# Interface mutations in a nanobody designed against ferrous iron transport protein A

The target is ferrous iron transport protein A from Eubacteriales: MERLVSLSGLKTGESAMITELLAQGAMYARLLDLGFTCGSRVCCLFSSALGNPRAYWVRGTVIALRHADAELVLCEAQPGEPEGEA

The starting nanobody, numbered sequentially along its chain, is: QVQLQQSGGGLVQAGGSLRLSCAASGRTDSIKGSGWFRQAPGKEREFVGGIRWISGRTTYADSVRGRFTISRDDAKATVYLQMNSLKPEDTAVYYCATQKEYYRLKREEGYSIWGQGTQVTVSS

A model of the two together, with the target as the first chain:
Amino acid sequence: MERLVSLSGLKTGESAMITELLAQGAMYARLLDLGFTCGSRVCCLFSSALGNPRAYWVRGTVIALRHADAELVLCEAQPGEPEGEA
Amino acid sequence: QVQLQQSGGGLVQAGGSLRLSCAASGRTDSIKGSGWFRQAPGKEREFVGGIRWISGRTTYADSVRGRFTISRDDAKATVYLQMNSLKPEDTAVYYCATQKEYYRLKREEGYSIWGQGTQVTVSS
């Protein structure tokens, strides 16, 4: 039984597979537009000196997210689960 | 730490509606999500639907999608299951449950606290 983690819980160099977005409305659409889609792999590249925001590699681009936004992206820490099941 | 008290349920004719309630008490700030499950006689317990507490996003089993709606009243720490267009196959004991860590909402094993169950009977 695997516990999910938020994207904000990844440490530098760690990867995960996105399983769900907890966001609603415009934030949900924005996260999708940035490439944070169910089944996509993401890697935490580094954080700022204050730990916020952090840079993530997703779908070929580097995206900076604030901690509060990254908390809305749920992930499985190891790849392996199919996209789309609730 | 967290206790769940279910209410609602009963006997209803096919096509009718019922609303089930699941009131949480105790350390309710620790709850990440709620789910509804049901178990008919002789069958395994199955996922009905779930809700994320932080966002209000819901998901449903295919067999109930479009007929059942889950909502939450944050002030009362209470989750509701509105069941419309009920069918005899919806007859079961319904359970609410909560997750204190994030798991997929349909994953029964991710639920640590369960309500006592309430009987729903749909007559034809």
């Amino acid at each position: 039984m695997e516990r999910l983690v938020s994207l904000s819980g990844l440490k530098t160099g760690e990867s995960a597979m996105i399983t769900e977005l907890l966001a609603q409305g415009a934030m949900y659409a924005r996260l999708l537009d940035l490439g944070f889609t169910c089944g996509s792999r993401v890697c935490c590249l580094f954080s700022s000196a204050l730990g916020n925001p952090r840079a993530y590699w997703v779908r070929g681009t580097v995206i900076a997210l604030r901690h509060a936004d990254a908390e809305l992206v749920l992930c499985e820490a190891q790849p392996g689960e199919p996209e789309g099941e609730a | 730490q967290v206790q769940l008290q279910q209410s609602g349920g009963g006997l209803v004719q096919a096509g009718g509606s019922l609303r089930l309630s699941c009131a949480a008490s105790g350390r309710t700030d620790s709850i990440k999500g709620s789910g509804w499950f049901r178990q008919a006689p002789g069958k395994e317990r199955e996922f009905v639907g779930g809700i994320r507490w932080i966002s209000g996003r819901t998901t449903y089993a295919d067999s109930v999608r479009g007929r059942f709606t889950i909502s939450r009243d944050d002030a009362k720490a209470t989750v509701y299951l509105q069941m419309n267009s009920l069918k005899p196959e919806d007859t079961a004991v319904y359970y609410c449950a909560t997750q204190k860590e994030y798991y997929r909402l349909k994953r029964e094993e991710g639920y640590s606290i369960w309500g006592q169950g309430t009987q729903v009977t749909v007559s034809s």

All structures and effects on binding are a model's estimates, not measurements.

## CDR2 and the aromatic residues of CDR3

Against the starting design, which is the first reference, S55N+Y102L is predicted to leave a poorer binder. In CDR3, Y102 lies against target L4, L22 and L74, whereas leucine reaches only L4, though it keeps the backbone hydrogen bond there. In CDR2, N55 still bonds to the backbone of target L22 but gives up serine's other contacts with L22 and Q24, and binder I54 also leaves L22. Either mutation could be responsible.

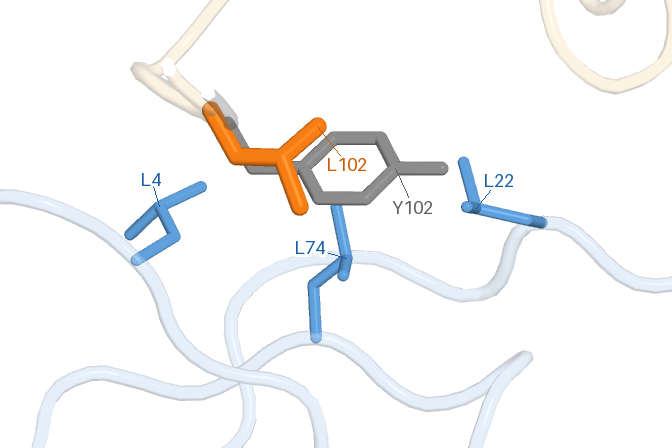
Y102L beside target L4, L22 and L74, with the old side chain gray, the new one orange and target residues blue. In every panel, a dashed line is a polar contact in that particular model; the text counts only contacts that most of the models share.

The G56N+Y102W form is predicted to perform better and becomes the reference. CDR2 position 56 only grazes target Q24 as either residue. W102 keeps all of tyrosine's partners, and its broader ring plausibly covers the leucines more fully, although the two mutations are not separated.

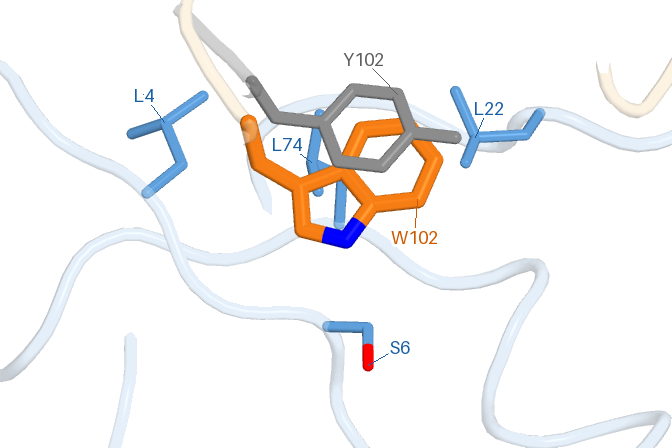
Y102W with target L4, S6, L22 and L74.

Should the binder carry R57K, its predicted affinity rises, and this mutation is also retained. Arginine at this CDR2 position hydrogen-bonds to the backbone of target L21 and A23 and rests against L22, Q24 and Y28. Lysine gives up A23 and Y28 but forms a salt bridge with E20, on a target strand. A well-placed charge pair appears to outweigh a wider spread of contacts.

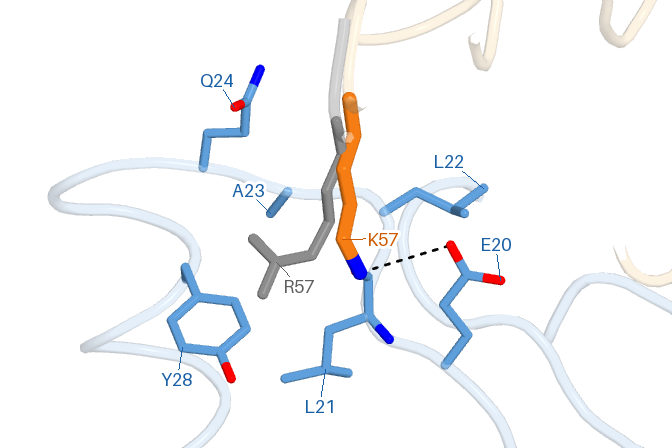
R57K with target E20, L21, L22, A23, Q24 and Y28.

In the model, Y103K+R104S renders the binder less sticky. These CDR3 residues normally lie against the target, Y103 on E2 and R3 and R104 on T19, while their replacements make only glancing contact. Binder E101 also loses its close fit with R3, and W102 its backbone bond to L4, suggesting that the surrounding loop loosens.

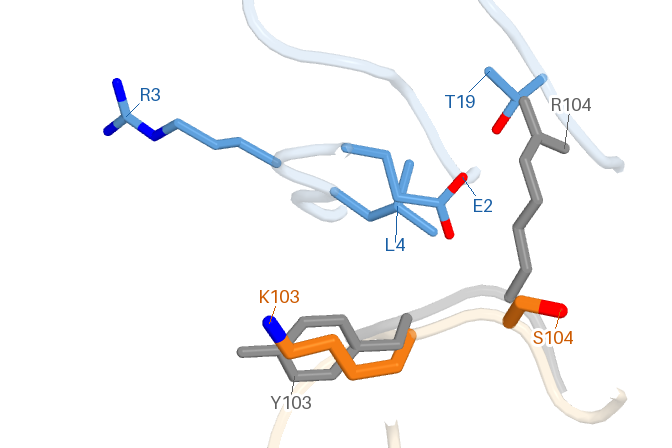
Y103K+R104S with target E2, R3, L4 and T19.

S55E+Y103N is predicted to be strongly unfavorable for binding. The model cannot place this variant reliably, so its contacts are unknown. It removes both the serine that bonds to the backbone of target L22 and the ring that covers E2 and R3.

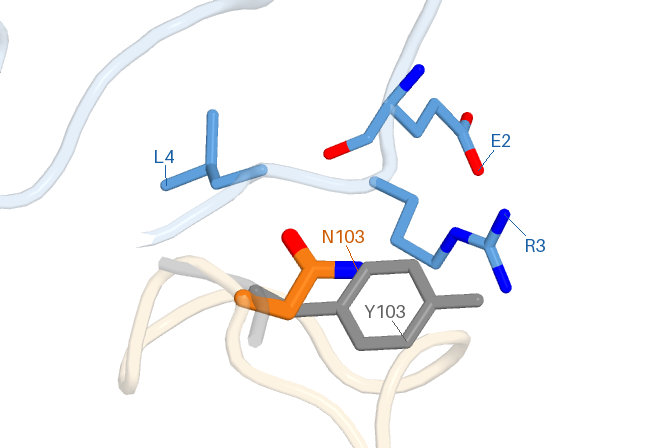
Y103N, laid onto the earlier design's pose, with target E2, R3 and L4.

## Position 57 and its partners around target E20

If the binder takes on K57W+R104S, its engagement will likely be severely impaired. No dependable binding geometry emerges. Tryptophan cannot reproduce lysine's salt bridge with target E20, and serine is probably too short to replace arginine against T19.

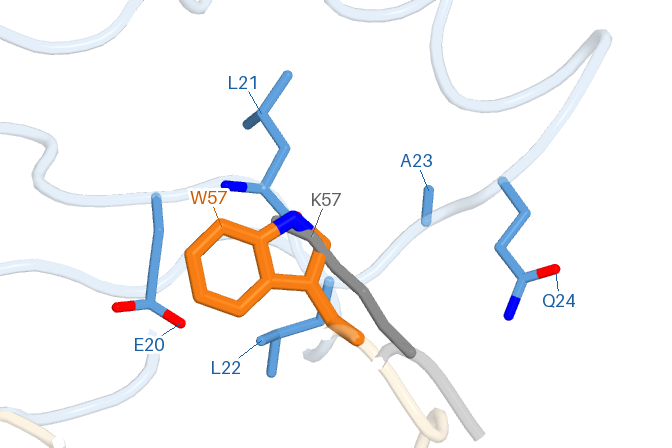
K57W with target E20, L21, L22, A23 and Q24.

Relative to the reference, I54W+K57L is predicted to give a far poorer binder, again of uncertain placement. I54 sits between target L22 and the helical residues E71 and L72, where tryptophan may be too bulky. Leucine at 57 offers neither a charge for E20 nor a side-chain donor for L21, which might alone explain the decline.

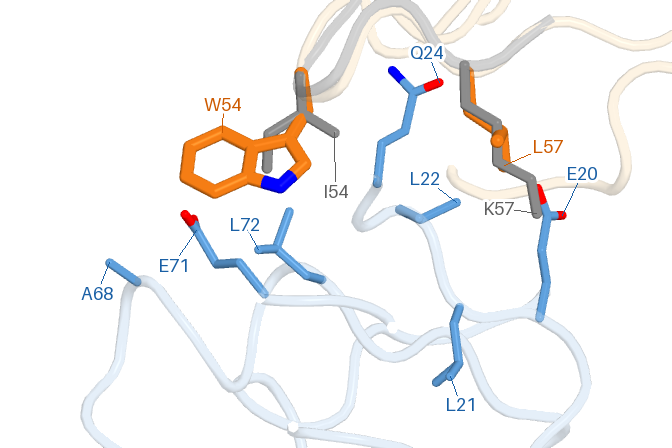
I54W+K57L, laid onto the earlier design's pose, with target E20, L21, L22, Q24, A68, E71 and L72.

The K57T form is predicted to perform worse than the reference. Threonine keeps contact with target Q24 but loses the E20 salt bridge, the L21 hydrogen bond and the contact with L22. Binder S55 settles against L22 without making up the difference. This single mutation suggests that lysine's reach and charge matter in themselves.

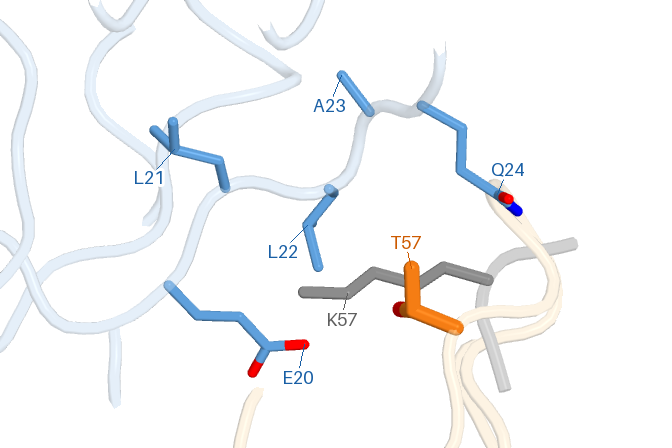
K57T with target E20, L21, L22, A23 and Q24.

With N56S+W102E, predicted affinity falls sharply and the complex is left unresolved. N56 hardly meets the target, so W102E is the likelier cause: it exchanges a ring covering target L4, L22 and L74 for a charge that would be costly to bury.

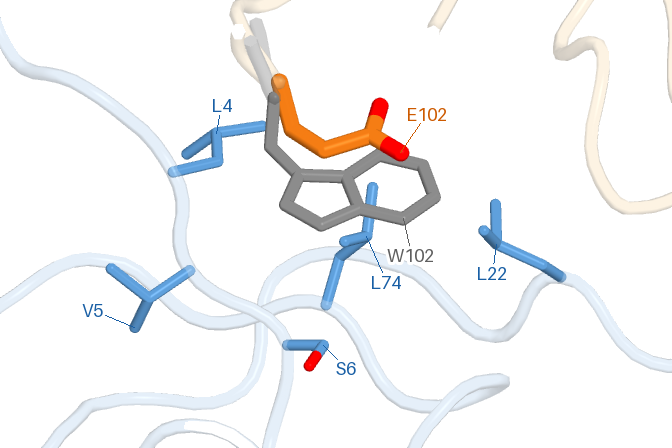
W102E with target L4, V5, S6, L22 and L74.

K57N+Y103S renders the modelled binder much less sticky. N57 hydrogen-bonds to target Q24 and the L21 backbone but has no charge for E20, and S103 only skims E2 and L4. As with Y103K+R104S, binder E101 loses its close fit with R3 and W102 its backbone bond to L4, which hints that Y103 steadies its neighbours. A new contact between binder R104 and target E2 does not compensate.

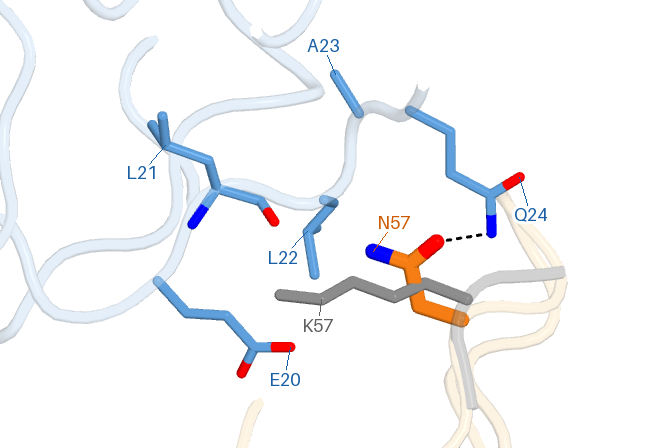
K57N with target E20, L21, L22, A23 and Q24.

K57I+W102L is computed to be highly unfavorable, and yields no trustworthy arrangement. Both replacements are hydrophobic, yet isoleucine cannot pair with target E20, and leucine at 102 previously reached only L4. Hydrophobicity alone seems insufficient.

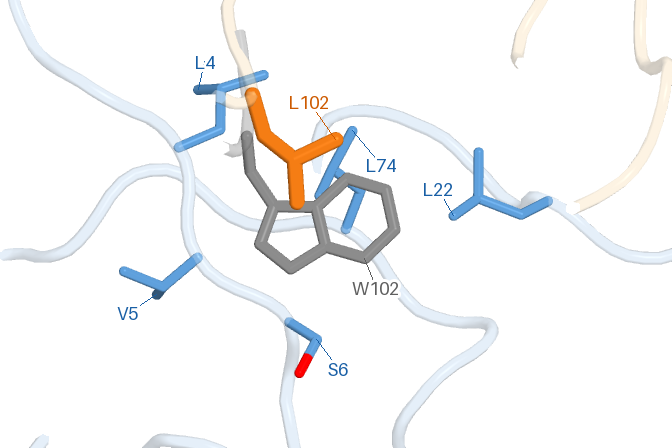
W102L with target L4, V5, S6, L22 and L74.

## CDR3 along the target's N-terminus, and the CDR2 contacts

If the binder takes on S55M+E109I, its engagement will likely be preserved at about the same level, and the reference stands. Methionine loses serine's hydrogen bond to target L22 but keeps the backbone bond to Q24. In CDR3, I109 meets target E2 where glutamate had no stable partner, and binder R104 gains a salt bridge with E76. These gains may offset the loss.

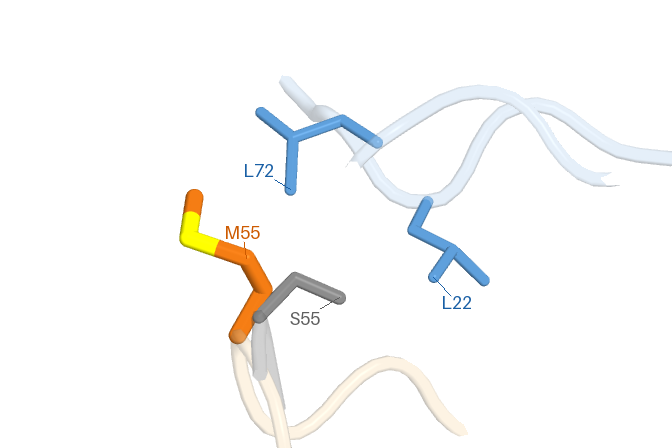
S55M with target L22 and L72.

Against the reference, Y103I+R104N is predicted to leave a much poorer binder. The model finds no convincing fit. Losing the flat ring over target E2 and R3 and the long side chain beside T19 may leave CDR3 too little to hold.

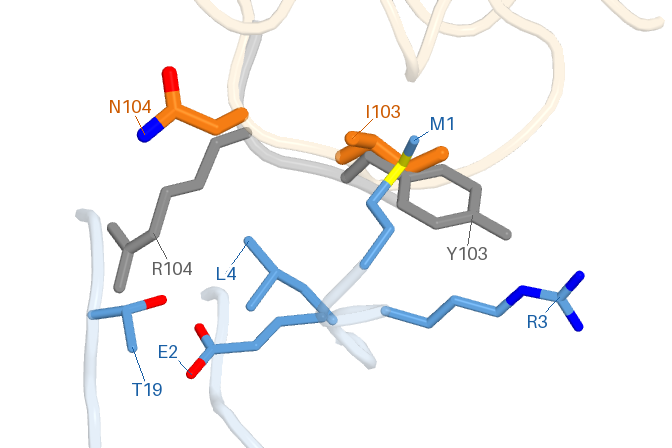
Y103I+R104N with target M1, E2, R3, L4 and T19.

The K57T+R104Y form is expected to perform worse. Y104 keeps the contact with target T19 and adds L4, but T57 merely brushes E20, and binder S55 trades its hydrogen bond to L22 for simple contact. Since K57T alone also scores below the reference, tyrosine need not be harmful, but it provides no rescue.

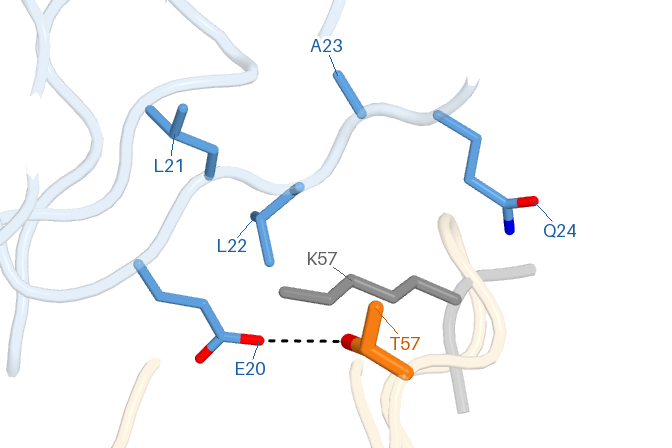
K57T with target E20, L21, L22, A23 and Q24.

Should the binder carry K100L+R107Y, its predicted affinity rises, making this variant the new reference. Both positions lie in CDR3. Tyrosine rests against target E2, which arginine only grazed, perhaps because a ring offers a firmer surface. Position 100 has no lasting target contact as either residue, so any contribution from it is probably indirect.

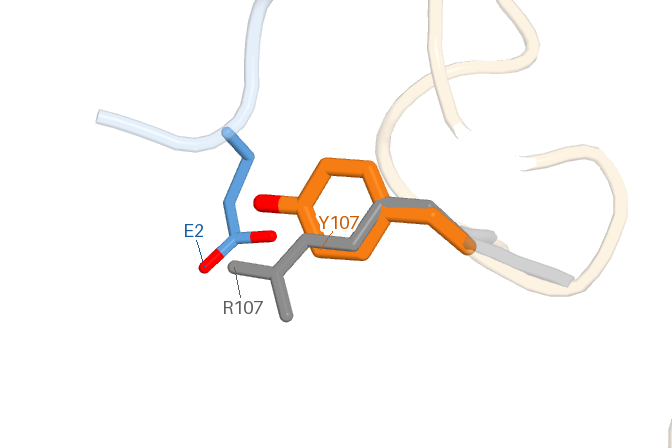
R107Y with target E2.

In the model, S55T+Y107R makes the binder far less sticky. Threonine touches target L22 and keeps the backbone bond to Q24, but loses serine's hydrogen bond to L22. R107 lies against target M1 instead of E2, and binder K57 loses its salt bridge with E20. The decline may therefore involve both loops.

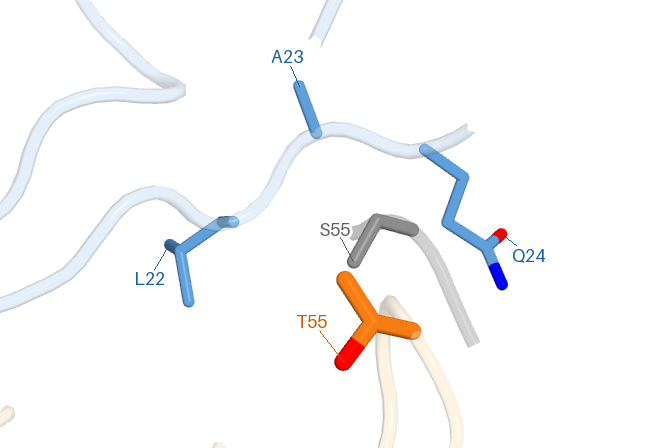
S55T with target L22, A23 and Q24.

E101D+Y107S is predicted to be very unfavorable for binding. The shorter aspartate keeps the salt bridge with target R3 but no longer lies along it, while S107 still touches E2. In CDR2, I54 loses target E71 and K57 its bridge to E20. The modest local changes do not readily explain so large a drop, and the whole binder may shift.

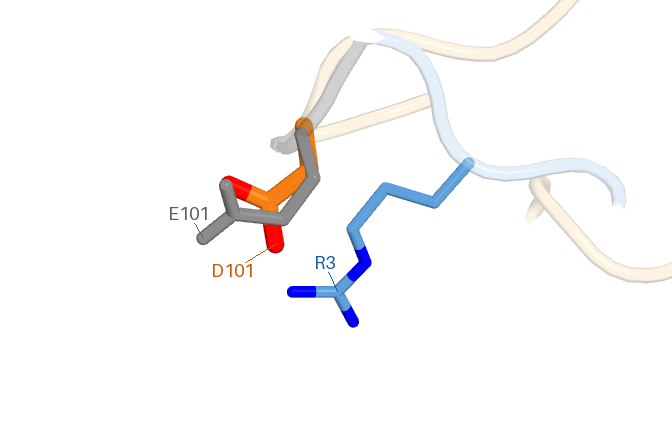
E101D with target R3.

If the binder takes on Y103A+R104K, its engagement will likely be greatly impaired. In the current reference, R104 forms salt bridges with target E2 and E76. Lysine keeps the former and adds a backbone bond to E2 and contact with E2 and L4, but loses E76. A103 scarcely reaches the target, and although binder Y107 now meets R3, E101 loses its hold on that residue and K57 its bridge to E20. This again fits a supporting role for Y103.

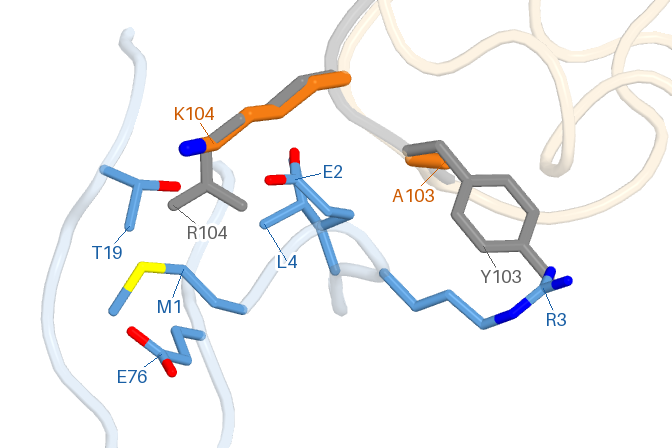
Y103A+R104K with target M1, E2, R3, L4, T19 and E76.

Compared with the reference, K57E+W102Y is predicted to leave a far poorer binder, with no reliable placement. Tyrosine at 102 reached target L4, L22 and L74 in the starting design, so suspicion falls mainly on E57, whose negative charge would be expected to repel target E20.

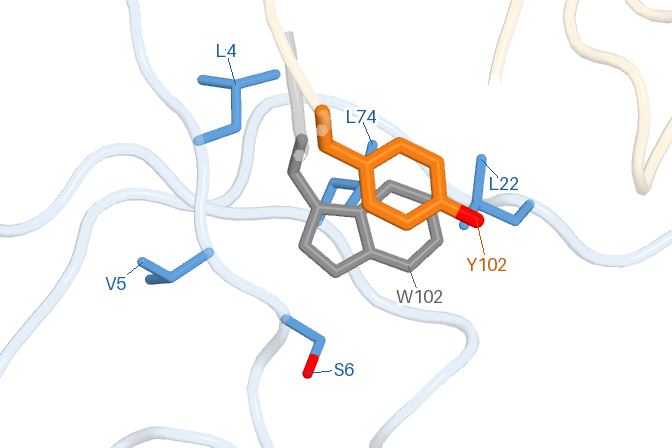
W102Y with target L4, V5, S6, L22 and L74.

## The interface as a whole

The best design carries G56N+R57K+K100L+Y102W+R107Y. It is predicted to bind far better than the starting nanobody, with moderate confidence in its interface.

Its sequence is: QVQLQQSGGGLVQAGGSLRLSCAASGRTDSIKGSGWFRQAPGKEREFVGGIRWISNKTTYADSVRGRFTISRDDAKATVYLQMNSLKPEDTAVYYCATQLEWYRLKYEEGYSIWGQGTQVTVSS

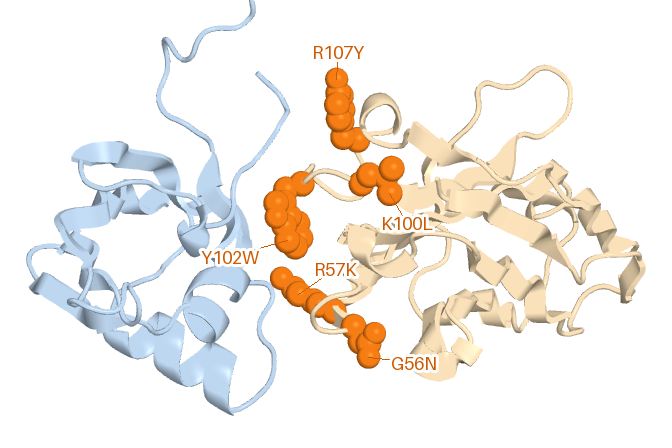
The final complex, with the target pale blue, the binder pale orange and side chains that differ from the start as orange spheres.

The predictions favor a large aromatic residue at binder position 102, with tryptophan spanning target L4, L22 and L74 and bonding to L4 through its backbone. In CDR2 they favor lysine at 57, the only preference established by single mutations, which joins R52 in pairing with target E20. The best design also keeps I54 against target L22, E71 and L72, and S55 hydrogen-bonded to L22 and Q24.

Along the target's N-terminal loop, the predictions favor glutamate at binder position 101 for R3, tyrosine at 103 over E2 and R3, arginine at 104 between E2 and E76, and tyrosine at 107 against E2. These preferences come from paired mutations and are less certain individually. The predictions weigh against neutral or acidic residues at 57, leucine or glutamate at 102, and loss of the ring at 103.